Shaping a minibinder against a PTS EIIB domain

The surface this binder covers is made of two short loops, flanked by strands on one side and a helix on the other. It offers a mix of greasy, polar and charged side chains, and belongs to a PTS EIIB type-1 domain-containing protein from Bacillota. Every structure and binding outcome here is a model's prediction, and none comes from an assay.

The target sequence, possibly one domain of the protein: MFRFLILKLGLETPGREADDAESKLYSKQEFREKQAAKGENKYVIVAAAYLEGLGGKENIIDVTNCATRLRVSVKDVSLVKPDGFFKEKGAHGLVKNGTALQIIVGLTVPKVREEFEKLVR

The starting binder, 76 residues long: SNFREAKKARIRAEATPRVRAKVKAKAAAAGDEGGVEERMQAALDEVYEYIDDQVDKNPNIPDDEILRPIDEYLSL

The predicted pose of the binder on its target:
Amino acid sequence: MFRFLILKLGLETPGREADDAESKLYSKQEFREKQAAKGENKYVIVAAAYLEGLGGKENIIDVTNCATRLRVSVKDVSLVKPDGFFKEKGAHGLVKNGTALQIIVGLTVPKVREEFEKLVR
Amino acid sequence: SNFREAKKARIRAEATPRVRAKVKAKAAAAGDEGGVEERMQAALDEVYEYIDDQVDKNPNIPDDEILRPIDEYLSL
């Protein structure tokens, strides 16, 4: 039986009640900043996940895109994860033709390619 | 500039009924009327962001070079 409660940090500051108006404004501003960062971070996260699925940056020969697809040439197709990996990361699918691969991304493909290229370089 | 904003508005206006028609058709096929407004707004927001980005990158981009990828996306 525990005789000792685990303390939660940061709950003993008494002055916060007097700053409710400022706290509400700060929370609204913080929410806006989180939404903006979430938007930018999602392309980096998606690009990193696709790069992992393609066998890492050393496996990448070339990358381009068309309307909705990221087109990638790889050195060793045996390092490429199954279609389900890419679908779990938000892709509509993966098309393989030898070492030429197409990740069906959608309208965000220009932004995903931009972040993908940064990771490969 | 007014040129970029006018172009964005023109392309948005042409894309809007295509997006609405597709979302409605998908909802009808699934028999799911709950959340259609939310899905509609999310789809429009994504398409509008795309349009704005393409015009900002290249203000002289032909309208069809923006609309064709949208039509392909709506077919997914």

From the binder's second helix, Tyr50 rests on the target's Leu107, while Glu49 and Asp53 form salt bridges with the target's Lys111. From the third, Pro69 meets the target's Ala67, Ile70 and Tyr73 lean on its Leu107 loop, and Glu72 hydrogen-bonds to its Thr68. The binder's last residue, Leu76, lies against the target's His92 and Ile104. Each round mutates the incumbent, the best design so far.

What happens when Val47 goes to Ile and Ile70 to Leu? The modelled interface deteriorates sharply, and the binder no longer has a reliable placement. Val47 grazed the target's Leu107 and Ile70 sat against it. Both mutations keep the greasy character, so shape may be the problem.

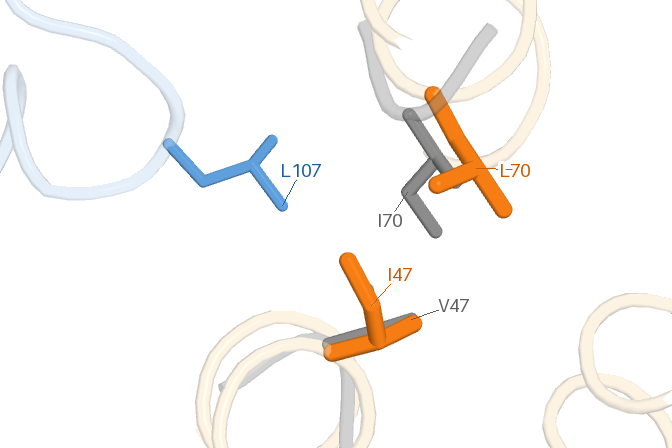
Val47 to Ile and Ile70 to Leu near the target's Leu107, overlaid on the earlier pose, with old side chains gray, new ones orange and target residues blue. These views use one predicted model apiece and draw its polar contacts as dashes; a bond that most other predictions lack is treated as absent in the text.

How do Ala43 to Ile and Pro69 to Ala fare? They bring a predicted gain and become part of the incumbent. Position 43 has no lasting target contact either way. Pro69 pressed on the target's Ala67, whereas Ala69 only brushes Ala67, Thr68 and Leu107, and the binder's Ile70 loosens its hold on Leu107. These lighter contacts do not explain the gain.

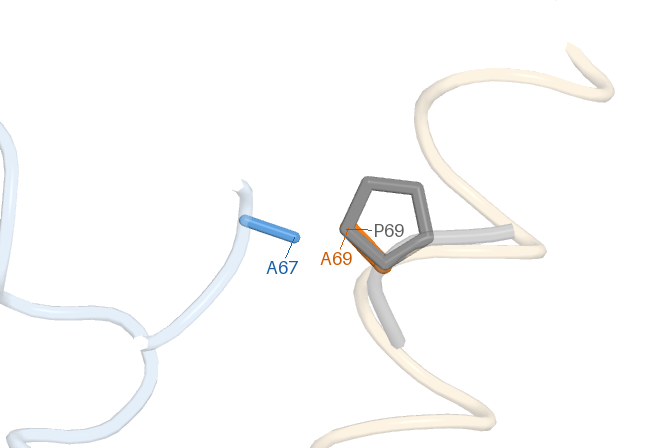
Pro69 to Ala beside the target's Ala67, with the old binder overlaid on the new pose.

What about Ala42 to Glu with Tyr50 to Ile? The predicted loss is large, with no dependable pose. Position 42 had no steady contact, but the Tyr50 ring lay on the target's Leu107. A shorter, branched side chain may be unable to cover that leucine.

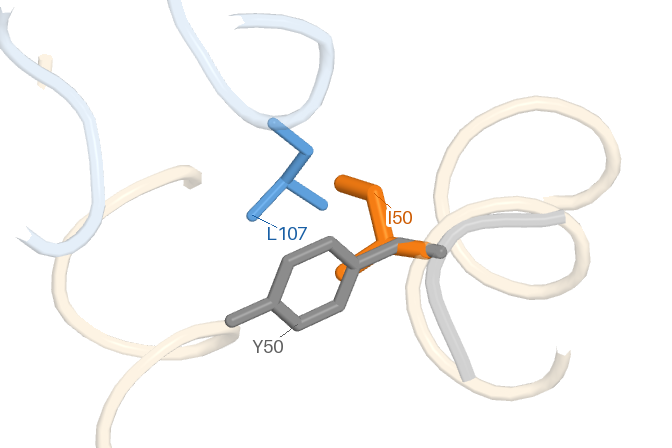
Tyr50 to Ile by the target's Leu107, overlaid on the earlier pose.

Where do Ala42 to Gln and Asp53 to Ala lead? The modelled interface deteriorates. Position 42 stays clear of the target, Ala53 gives up the salt bridge to the target's Lys111, and the pose shifts. Losing that polar contact could contribute, though neither mutation is tested alone.

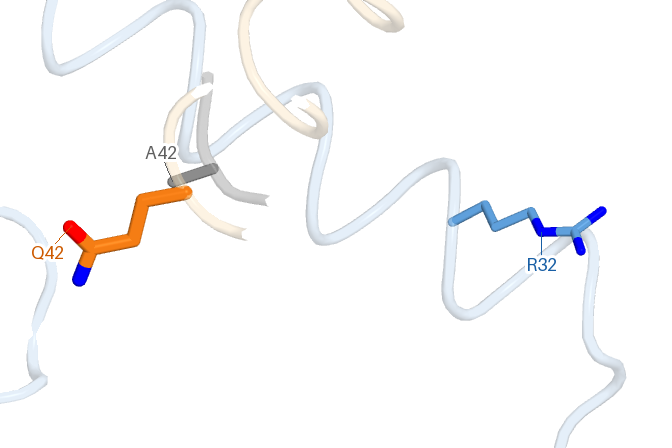
Ala42 to Gln, shown with the target's Arg32.

What comes of Glu72 to Asn and Leu76 to Ala? A steep predicted loss follows, and the model cannot settle the binder. Glu72 hydrogen-bonded to the target's Thr68, while Leu76 covered Thr68, His92 and Ile104. Both replacements are shorter and plausibly fall short of those partners.

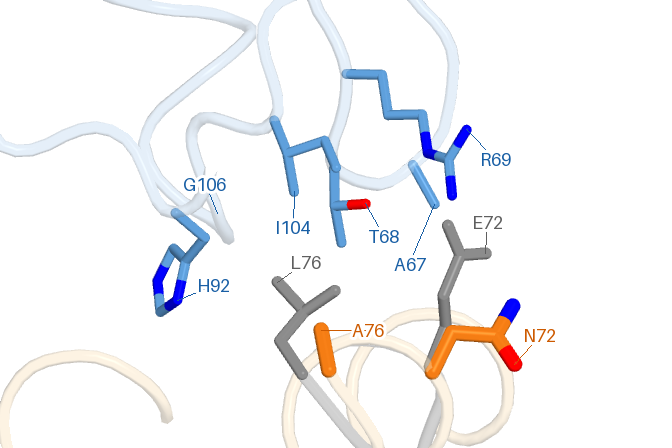
Glu72 to Asn and Leu76 to Ala near the target's Thr68, His92 and Ile104, overlaid on the earlier pose.

How does the design respond to Arg12 to Val and Asp53 to Ser? The modelled interface holds about level, and the incumbent stays. In a shifted pose, Val12 grazes the target's Met1 and Phe2, which Arg12 did not steadily touch. Ser53 keeps only faint contact with the target's Lys111, so the salt bridge there appears dispensable, at least in this pairing.

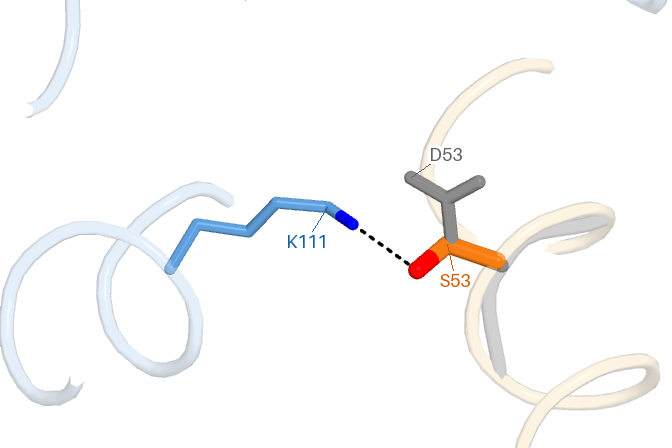
Asp53 to Ser beside the target's Lys111, with the old binder overlaid on the new pose.

And Glu72 to Tyr with Tyr73 to Phe? The modelled interface deteriorates badly, leaving the pose uncertain. One mutation puts a bulky ring in place of the carboxylate bonded to the target's Thr68. The other strips the hydroxyl from the ring lying on the target's Gly106 and Leu107. Either could be responsible.

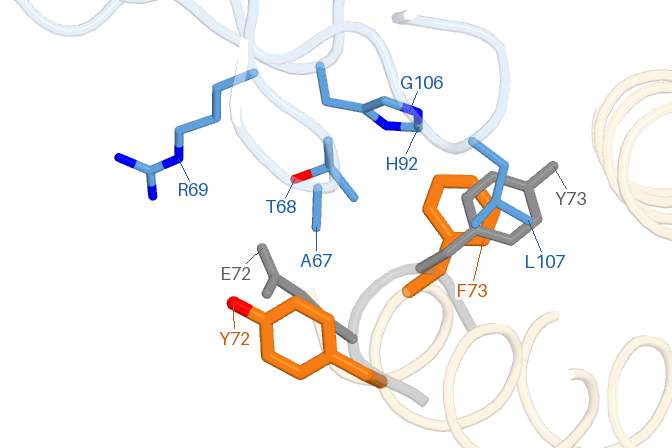
Glu72 to Tyr and Tyr73 to Phe near the target's Thr68, Gly106 and Leu107.

What do Lys57 to Arg and Leu76 to Ile do? The modelled interface improves, and both are carried forward. Lys57 had no steady partner, but Arg57 forms a salt bridge with the target's Glu114, perhaps because its longer side chain and broad charged tip suit that carboxylate. Ile76 covers the same target residues as Leu76: Thr68, His92 and Ile104. The pose shifts, and the binder's Asp53 loses its salt bridge to the target's Lys111.

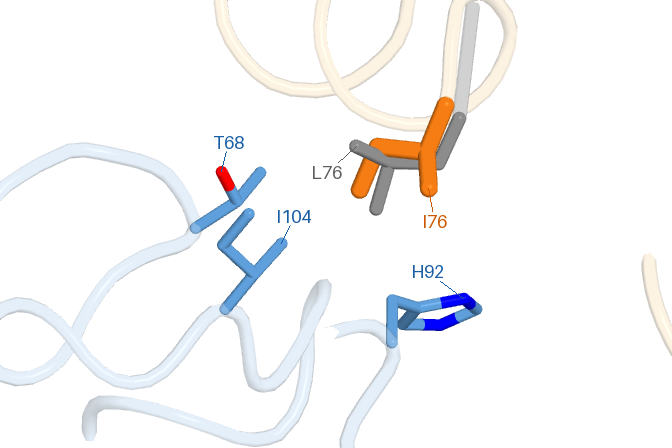
Leu76 to Ile against the target's Thr68, His92 and Ile104, with the old binder overlaid on the new pose.

What is the effect of Glu46 to Ile and Glu49 to Asp? The result is a predicted gain, making this the incumbent. Glu46 only skimmed the target's Leu107 and Thr108, whereas Ile46 sits against Leu107, a natural partner for a hydrocarbon side chain. The shorter Asp49 drops its salt bridge to the target's Lys111. The new greasy contact may outweigh that lost charge pair.

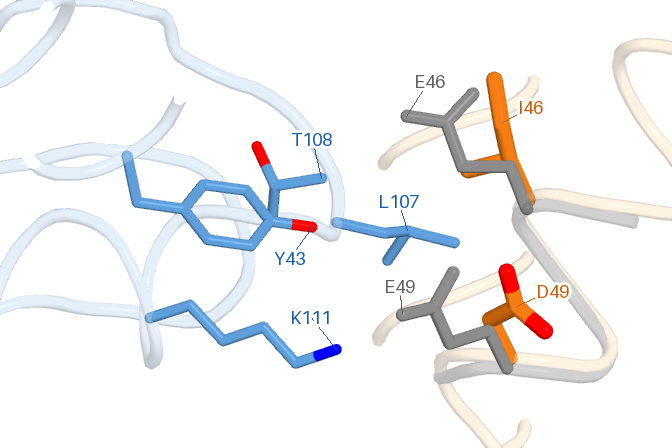
Glu46 to Ile and Glu49 to Asp near the target's Leu107, Thr108 and Lys111.

What if Arg57 goes to Glu and Ile76 back to Leu? That gives a predicted loss. Glu57 carries the same charge as the target's Glu114, and the salt bridge disappears. Leu76 keeps the target's His92 and Ile104 but lets go of Thr68. The binder's Asp53 trades its packing on the target's Lys111 for a salt bridge, which apparently does not compensate.

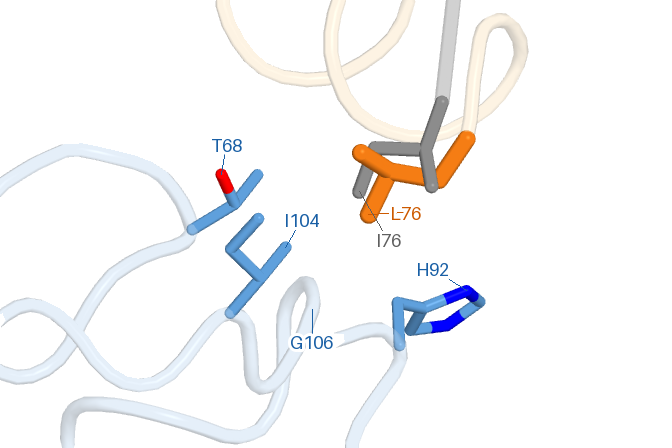
Ile76 to Leu beside the target's Thr68, His92 and Ile104.

How do Val47 to Ile and Arg57 to Phe turn out? The predicted loss is severe, with no trustworthy placement. Phenylalanine cannot replace the charge pairing with the target's Glu114. Ile47 also featured in the first round's loss, so extra bulk near the target's Leu107 is another suspect.

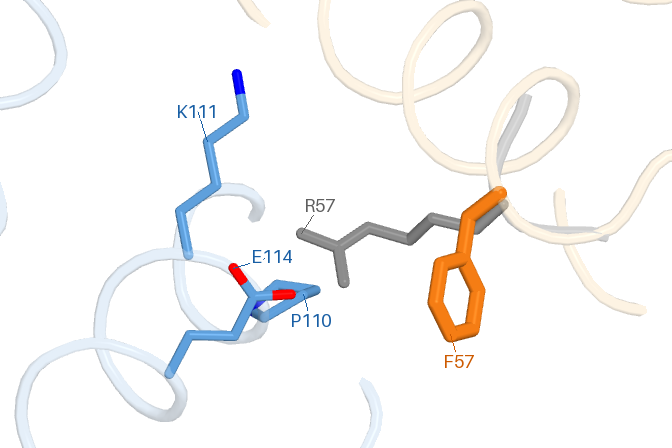
Arg57 to Phe near the target's Pro110, Lys111 and Glu114, overlaid on the earlier pose.

What follows from Arg57 to Val and Tyr73 to Leu? The modelled interface deteriorates so far that no clear pose remains. Valine has no charge to offer the target's Glu114, and leucine lacks the flat ring that lay across Gly106 and Leu107. Both edges of the site probably suffer.

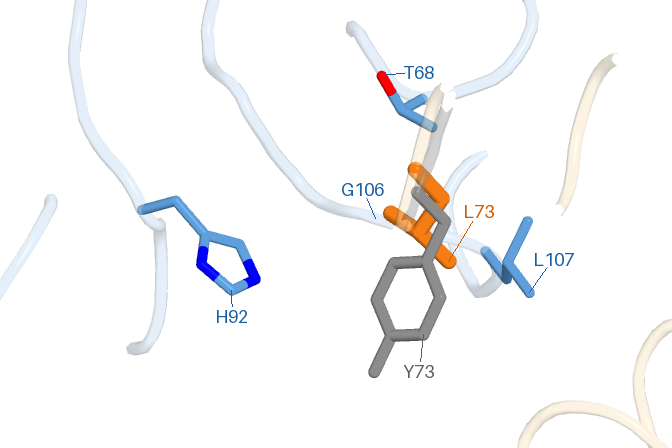
Tyr73 to Leu over the target's Gly106 and Leu107, overlaid on the earlier pose.

What of Ala69 to Trp, paired with Tyr73 to Leu? This is a large predicted loss, and the binder's position becomes doubtful. Ala69 just brushed the target's Ala67, Thr68 and Leu107, where tryptophan may find too little room. The ring over the target's Gly106 is also gone.

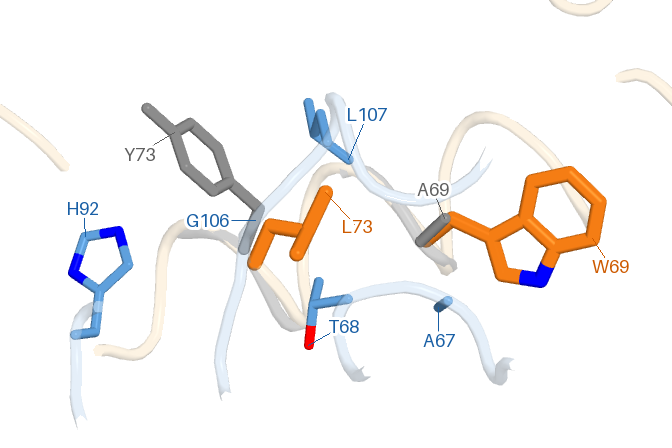
Ala69 to Trp and Tyr73 to Leu near the target's Ala67, Thr68, Gly106 and Leu107, overlaid on the earlier pose.

What happens with Ile70 to Val and Tyr73 to Val? The model loses track of the pose, a heavy predicted loss. Ile70 touched the target's Leu107 lightly, while Tyr73 covered both it and Gly106. Two small valines, poor helix formers as well, probably leave that loop underfilled.

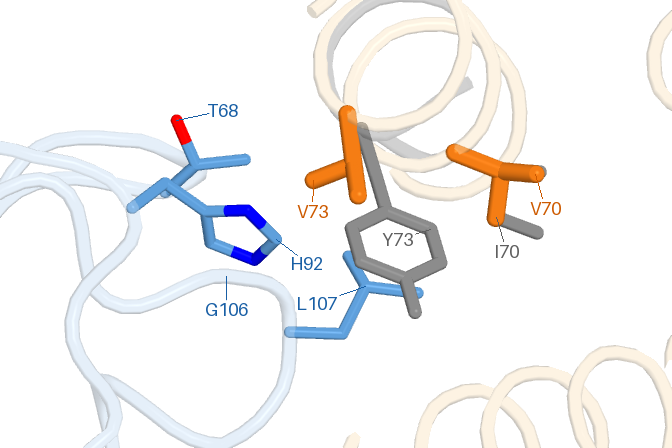
Ile70 to Val and Tyr73 to Val by the target's Gly106 and Leu107, overlaid on the earlier pose.

And if Ile70 goes to Met and Tyr73 to Asn? The modelled interface deteriorates greatly, without a settled pose. Methionine keeps position 70 greasy, but asparagine is small and polar, seemingly a poor cover for the target's Leu107. Since even phenylalanine at 73 came with a loss, the whole tyrosine may matter.

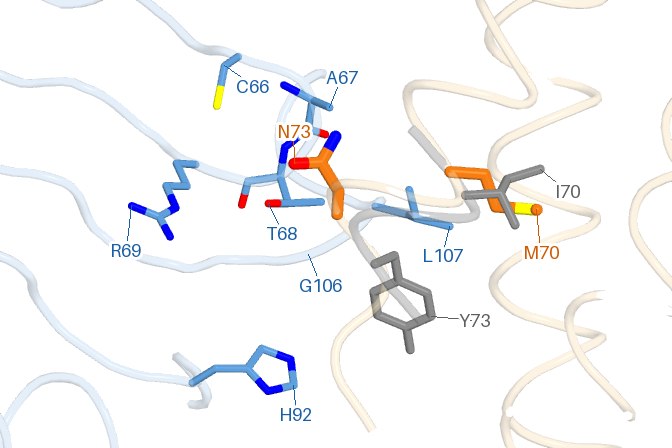
Ile70 to Met and Tyr73 to Asn by the target's Gly106 and Leu107, overlaid on the earlier pose.

What do Tyr50 to Trp and Asp53 to Gly bring? They bring a major predicted loss and no reliable pose. Tyr50 rested on the target's Leu107 and Asp53 on its Lys111. Tryptophan may be the wrong shape, as isoleucine may have been, while glycine removes a side chain and can loosen a helix.

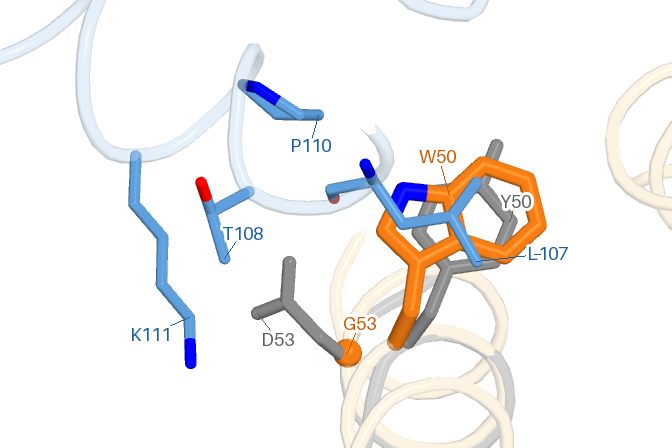
Tyr50 to Trp and Asp53 to Gly near the target's Leu107 and Lys111, overlaid on the earlier pose.

How about Arg18 to Lys and Ile76 to Leu? The modelled interface is essentially unchanged, so the incumbent stands. Position 18 has no steady contact either way, and Leu76, like Ile76, covers the target's Thr68, His92 and Ile104. This suggests that position 57 drove both the gain with arginine and the loss with glutamate.

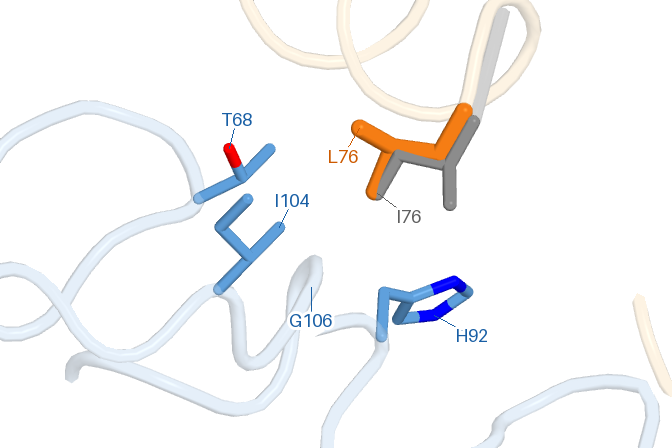
Ile76 to Leu against the target's Thr68, His92 and Ile104, with the old binder overlaid on the new pose.

What results from Ala69 to Leu and Glu72 to Asn? The predicted loss is large, and the placement unreliable. Leucine adds bulk where Ala69 brushed the target's Ala67, Thr68 and Leu107, and asparagine may not reach Thr68 as Glu72 did.

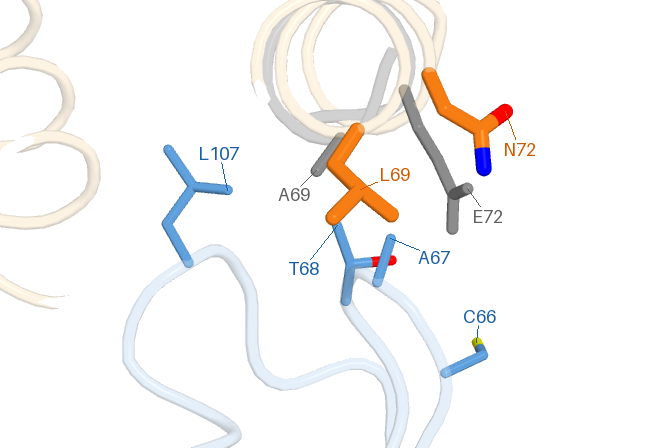
Ala69 to Leu and Glu72 to Asn near the target's Ala67, Thr68 and Leu107, overlaid on the earlier pose.

The best design is the incumbent from round nine, carrying Ala43 to Ile, Glu46 to Ile, Glu49 to Asp, Lys57 to Arg, Pro69 to Ala and Leu76 to Ile. Its interface is confidently modelled and is a large predicted gain over the start.

Its sequence: SNFREAKKARIRAEATPRVRAKVKAKAAAAGDEGGVEERMQAILDIVYDYIDDQVDRNPNIPDDEILRAIDEYLSI

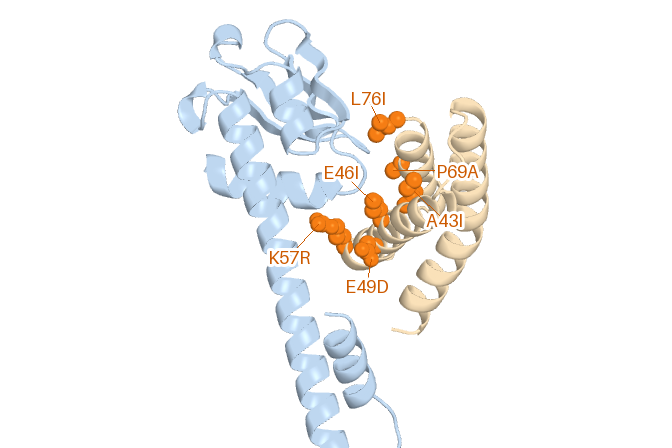
The final complex, with the target pale blue, the binder pale orange and the mutated side chains as orange spheres.

The predictions favor surrounding the target's Leu107 with binder isoleucine at 46 and tyrosines at 50 and 73, the last also covering Gly106. They favor glutamate at 72 for the target's Thr68, isoleucine or leucine at 76 for its His92 and Ile104, and arginine at 57 for its Glu114. Asp53 rests on the target's Lys111, but salt bridges to that lysine appear optional.

The predictions argue against replacing either tyrosine or Glu72, removing the positive charge at 57, shrinking 76 to alanine, putting large side chains at 69, or reshaping Val47 and Ile70. Because every mutation came with a partner, these warnings are inferences from pairs.